Student: The target is HslV, an ATP-dependent protease subunit from Xylella fastidiosa, with this sequence: MESSQMSNVFHATTIVCVRRGDKVAIAGDGQVTLGHTVMKSNARKVRRLGRDGQVLAGFAGAAADAFTLFELFEAKLEKHGQLSRAAVELAKDWRTERRLGKLEALLVVADKETSLVISGTGDVIEPEDGIVAIGSGGSYALSAARALMAHTALDARTIATEAIGIAGNICIYTNRNVVVDEL

The 69-residue minibinder starts as: NDEEFRRRYVRFRLRFFGDDGRFDEIELNFTFHPRIGDPRFRRSFIRRLRRFLRDLFATDDFDLFLRGP

Co-folded model of the target and the binder:
Amino acid sequence: MESSQMSNVFHATTIVCVRRGDKVAIAGDGQVTLGHTVMKSNARKVRRLGRDGQVLAGFAGAAADAFTLFELFEAKLEKHGQLSRAAVELAKDWRTERRLGKLEALLVVADKETSLVISGTGDVIEPEDGIVAIGSGGSYALSAARALMAHTALDARTIATEAIGIAGNICIYTNRNVVVDEL
Amino acid sequence: NDEEFRRRYVRFRLRFFGDDGRFDEIELNFTFHPRIGDPRFRRSFIRRLRRFLRDLFATDDFDLFLRGP
């Protein structure tokens, strides 16, 4: 991402999603930046989608692009009623719509059964191990979540929360003001 | 009708005020909504965008200005 010419674009930074047992949790930090300046420390980057709040969602990257992705995804979710179908249909429209171009955001969406990453290029990715992380601190959160999954009996919510906290100690673009939700 | 749609791209200025009365502005560009020219849709879009930003920033303390093409 070329930051020098896009210094006035809000970026959300770090999201992790952890599925363990029959529970799934999504956590995000509170930091939003404008270029290299922290603009908010208590942003809420995790939300619920769908009429019944049955889908957890989080985003990283450009906030305006994420709004666009959420609007398109939620329309597909309303039309098709199923997470995977909504994501695939969004990806199809994306790849064929010249006007959409490449958006500079990633979404994590999850319901009780499935976790997906949807990219601004129209890619849909399902994690093999029930853990996905995106954003500037994503690799740190992913590593922490994987270690906690492998070596503890902690539940999904606790793993997600701790993983963001660890990422906040390492990544200068991630803070420790964690927001978490679960299904 | 790609060119007409592109001319209807919605640009907003988002203004945050600091404690000293100064403000930061950014431009939000939305490049692909075919119905933005419809006044009823546009009002709904602005309402939904304001709600998204309020939730993201955990505050209503900002101004959102529509800018022409």

What is the site like?

Tutor: It spans helices, strands and loops, mixing hydrophobic side chains with charged ones. All structures and binding outcomes here are computed predictions, not measurements.

Student: The first change to the binder is T31I. T31, on strand 2, only grazes target R99. What happens?

Tutor: It is predicted to be neutral, so the start remains the parent sequence, the best design so far. Isoleucine rests against target R99 and L103, to no evident advantage.

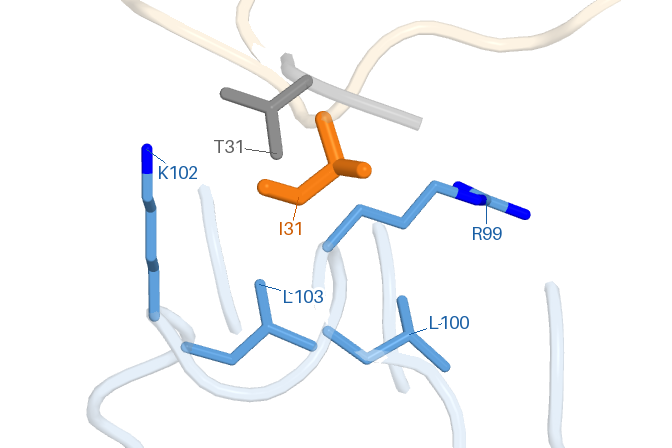
T31I near target R99, L100, K102 and L103, with the old side chain gray, the new orange and target residues blue. Each close-up shows one of several predicted models, with close polar atoms joined by dashes; only those that persist from model to model count as bonds in the text.

Student: F57, on helix 2, contacts target F10 and K40, with a backbone hydrogen bond to K40. What about F57L?

Tutor: It is predicted to boost binding greatly and joins the parent sequence. Leucine keeps those interactions, while binder F16 reaches target M39, and binder D19 gains a backbone hydrogen bond with M39 and contact with K40. The smaller side chain may let its neighbors settle closer.

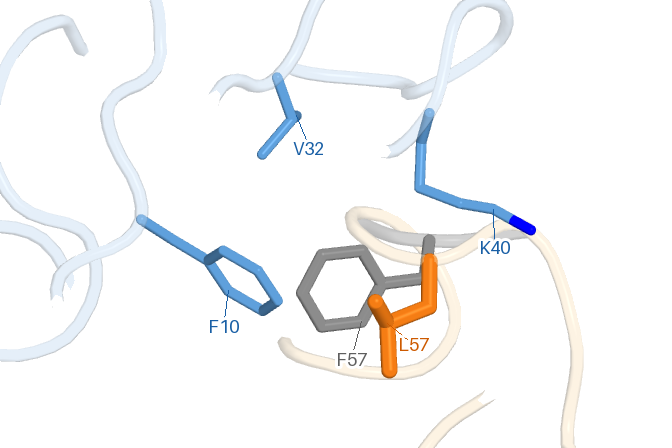
F57L with target F10, V32 and K40.

Student: F45, on the same helix, lies against target F67. How does F45R fare?

Tutor: Far below the parent sequence, and the binder cannot be placed reliably. A charged side chain probably makes a poor partner for that aromatic ring.

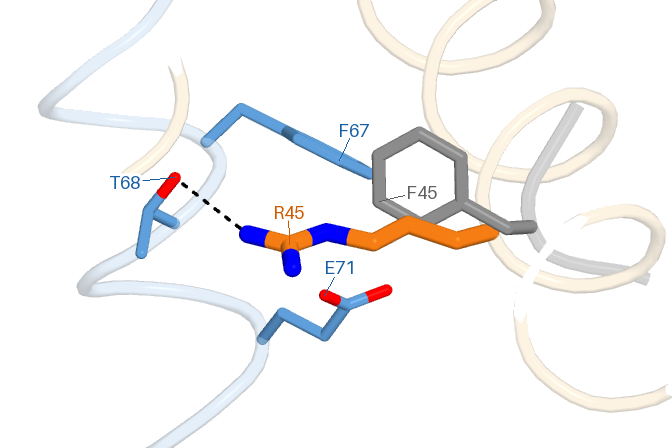
F45R with target F67, T68 and E71.

Student: And F30H, where the strand 2 phenylalanine meets target A64 and F67?

Tutor: The predicted effect is negative. Histidine only skims target A64 and D65, and the binder shifts: its F12 and T31 reach A64, but the recent F16 and D19 contacts disappear. A polar ring may suit this hydrophobic patch poorly.

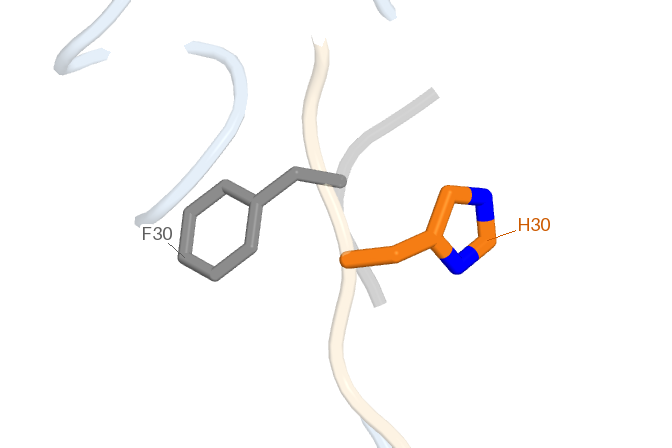
F30H, with the old binder laid onto the new pose.

Student: L56, on helix 2, touches target F10, V32 and F59. What does L56K do?

Tutor: It is predicted to diminish binding sharply, leaving no trustworthy arrangement of the complex. Burying a charge among those hydrophobic residues is likely costly.

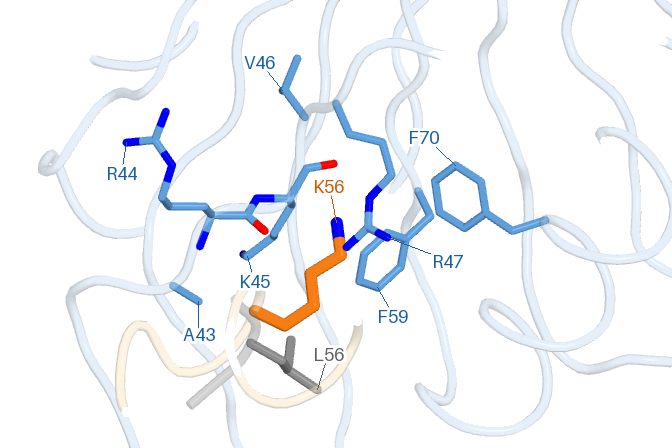
L56K laid onto the earlier pose, near target R44, R47, F59 and F70.

Student: D24R reverses a charge on strand 2, against target M39. How does it rank?

Tutor: It scores above the parent sequence and is carried forward. Arginine still touches M39, binder D19 now leans on it too, and binder F17 gains a backbone hydrogen bond to target K40. Arginine's longer chain may lie along methionine better than aspartate does.

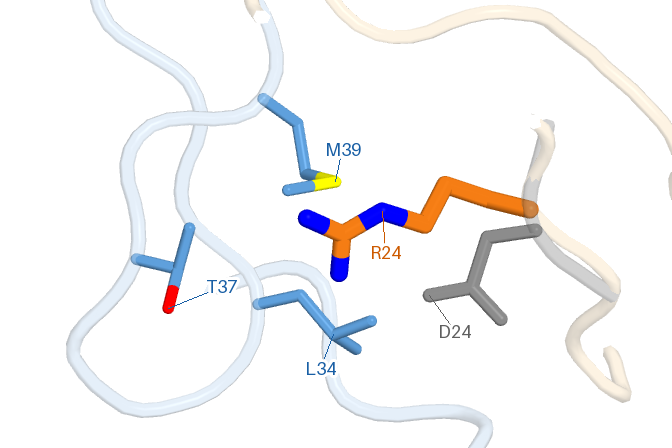
D24R with target L34, T37 and M39.

Student: Loop residue P34 just brushes target R99. What comes of P34D?

Tutor: The predicted effect is neutral, so proline stays. Aspartate forms a salt bridge with R99, but the cost of shedding water may cancel the attraction.

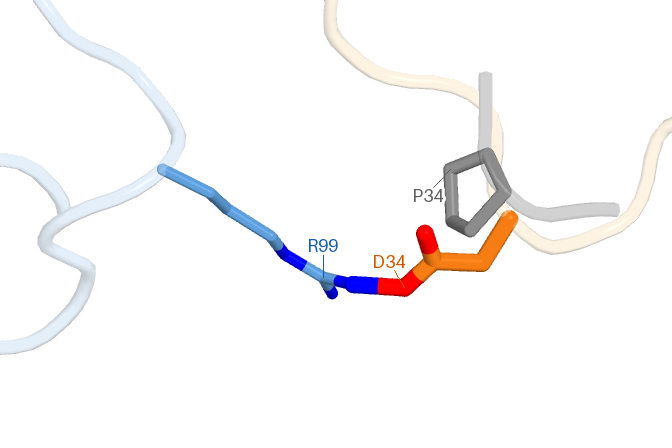
P34D with target R99.

Student: Nearby loop residue F32 also has only marginal contact with target R99. What about F32Y?

Tutor: It scores about level with the parent sequence and is not kept. Tyrosine makes no lasting target contact, so its hydroxyl presumably has little to offer.

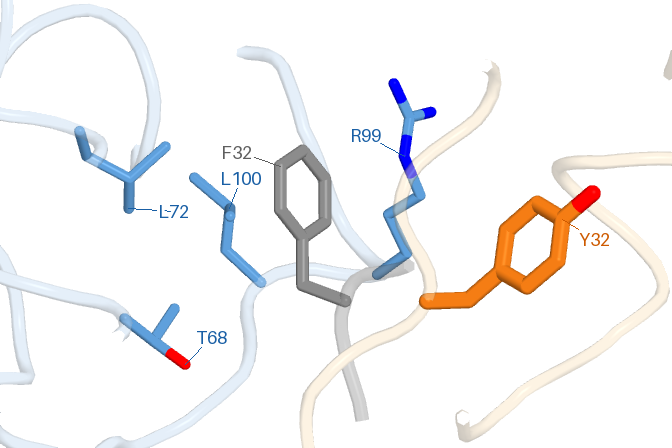
F32Y with target T68, L72, R99 and L100.

Student: And F32R, replacing that same ring beside target R99?

Tutor: This change is predicted to be beneficial and enters the parent sequence. Arginine also hardly reaches R99, so the contacts do not explain the gain.

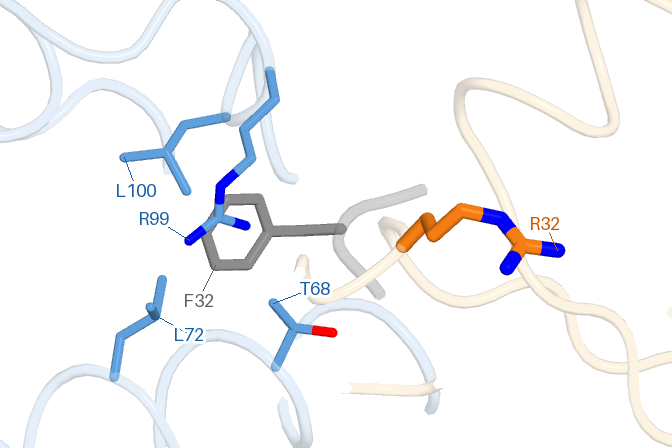
F32R with target T68, L72, R99 and L100.

Student: With binder L56 now against target V32 and F59, how does L56K fare in this round?

Tutor: It is again computed to be strongly unfavorable, with no dependable placement. The pocket still appears to reject a charge.

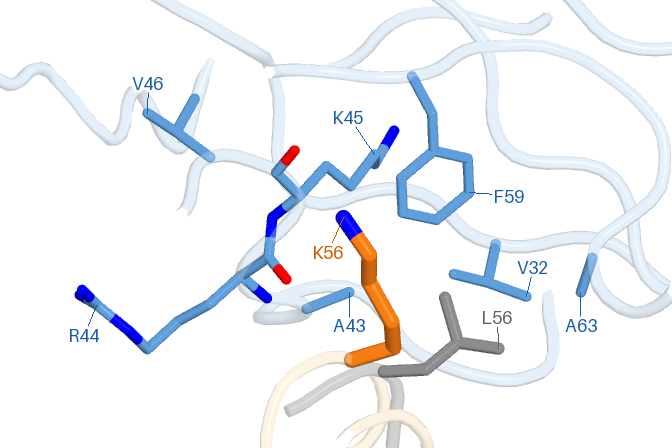
L56K laid onto the earlier pose, near target V32, R44, F59 and A63.

Student: R24 lies along target M39. What happens with R24L?

Tutor: It is predicted to be deleterious, so arginine stays. Leucine keeps the M39 contact, but binder D19 no longer leans on M39, and binder F17 and D55 lose their backbone hydrogen bonds to target K40 and R44. Since arginine beats both leucine and aspartate, its reach or positive charge may matter more than hydrophobicity.

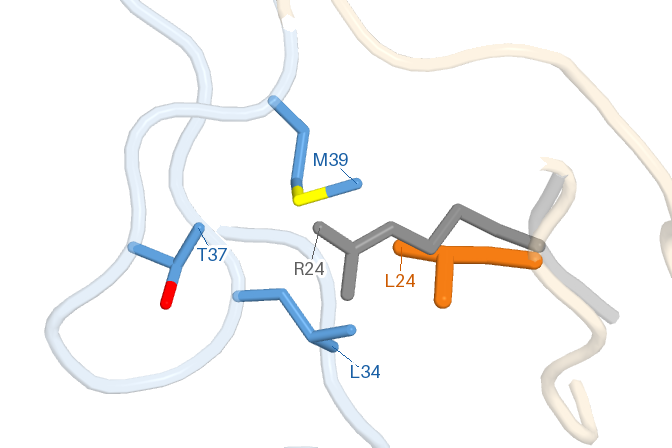
R24L with target L34, T37 and M39.

Student: F30V removes the ring that meets target A64 and F67. What is the effect?

Tutor: It is predicted to be neutral, and the parent sequence stands. Valine keeps the F67 contact, while binder T31 picks up target T68. Taken with histidine, this suggests nonpolar character matters more here than a ring.

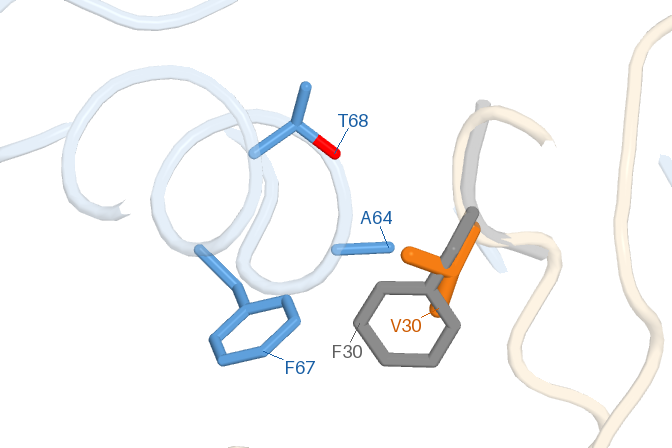
F30V with target A64, F67 and T68.

Student: What about E27Q, on strand 2, where glutamate grazes target N8?

Tutor: Predicted binding is essentially unchanged, so glutamate remains. Glutamine's contact is just as faint, suggesting this charge matters little.

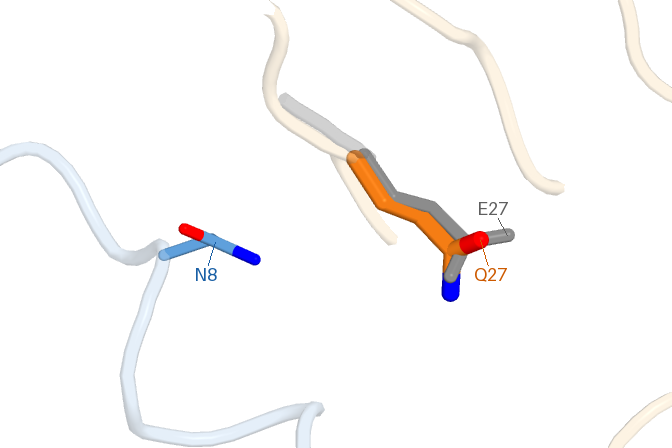
E27Q with target N8.

Student: F16, on strand 1, sits against target F10 and M39. How does F16Y compare?

Tutor: It scores far below the parent sequence. Tyrosine keeps both contacts, but binder F17 and D19 lose hydrogen bonds to target K40 and S41, respectively. Accommodating the hydroxyl may disturb the adjoining segment.

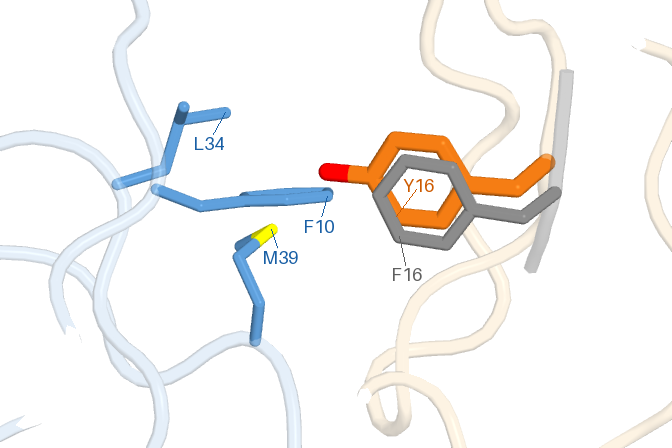
F16Y with target F10, L34 and M39.

Student: And F45Y, the same substitution on the ring facing target F67?

Tutor: That is predicted to be neutral and is not adopted. Tyrosine still rests on F67. Unlike arginine, it preserves the aromatic surface, and its hydroxyl presumably has room.

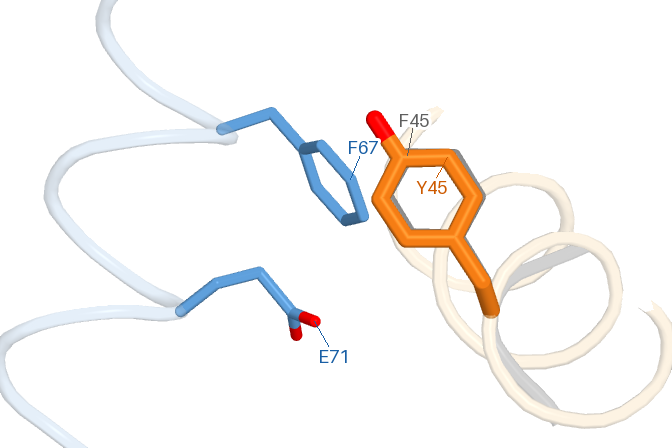
F45Y with target F67 and E71.

Student: L14, on strand 1, contacts target F10. What does L14H do?

Tutor: The predicted effect is strongly negative. Histidine has no persistent target contact, and the binder moves. Its F12 takes up target F10 and its F52 reaches target R47, but F16 leaves F10, and binder F17 and D19 lose backbone hydrogen bonds. Polarity probably disrupts this hydrophobic cluster.

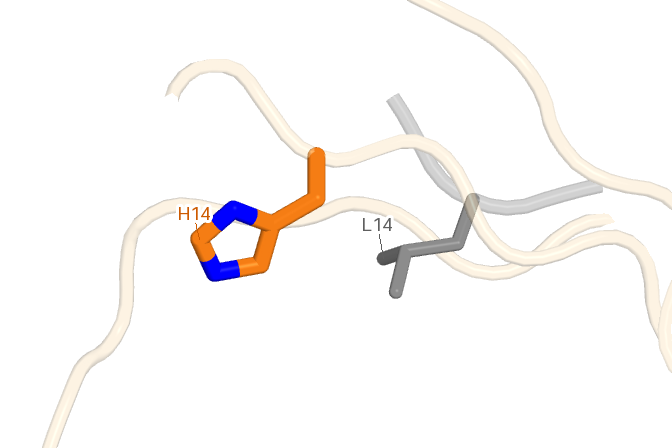
L14H, with the old binder laid onto the new pose.

Student: Which design ranks best overall?

Tutor: D24R/F32R/F57L, which scores far above the start and has a confidently predicted interface: NDEEFRRRYVRFRLRFFGDDGRFREIELNFTRHPRIGDPRFRRSFIRRLRRFLRDLLATDDFDLFLRGP

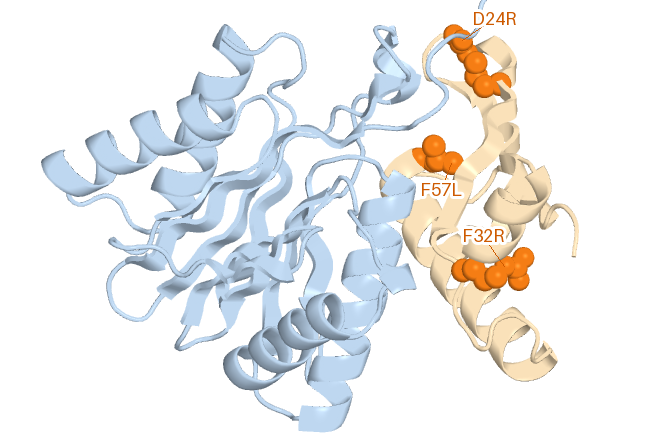
The final complex, with the target pale blue, the binder pale orange and the D24R/F32R/F57L side chains as orange spheres.

Student: So what does this target want from a binder?

Tutor: The predictions favor hydrophobic cover for target F10, supplied by binder L14, F16, I26 and L57, and for target F59 and F67, supplied by binder F30, F45, L49, F52 and L56. Around these, binder F17, D19, D55 and L57 make backbone hydrogen bonds along the target's M39 to R44 stretch, and binder R48 pairs with target E71. Several of these positions are never varied, so their roles rest on modelled contacts alone.

On the binder, the predictions prefer leucine to phenylalanine at 57, and arginine at 24 and, for unclear reasons, at 32. They tolerate valine at 30 and tyrosine at 45. They disfavor positive charge at 45 or 56, histidine at 14 or 30, and tyrosine at 16, while extra contacts with target R99 bring no clear predicted gain.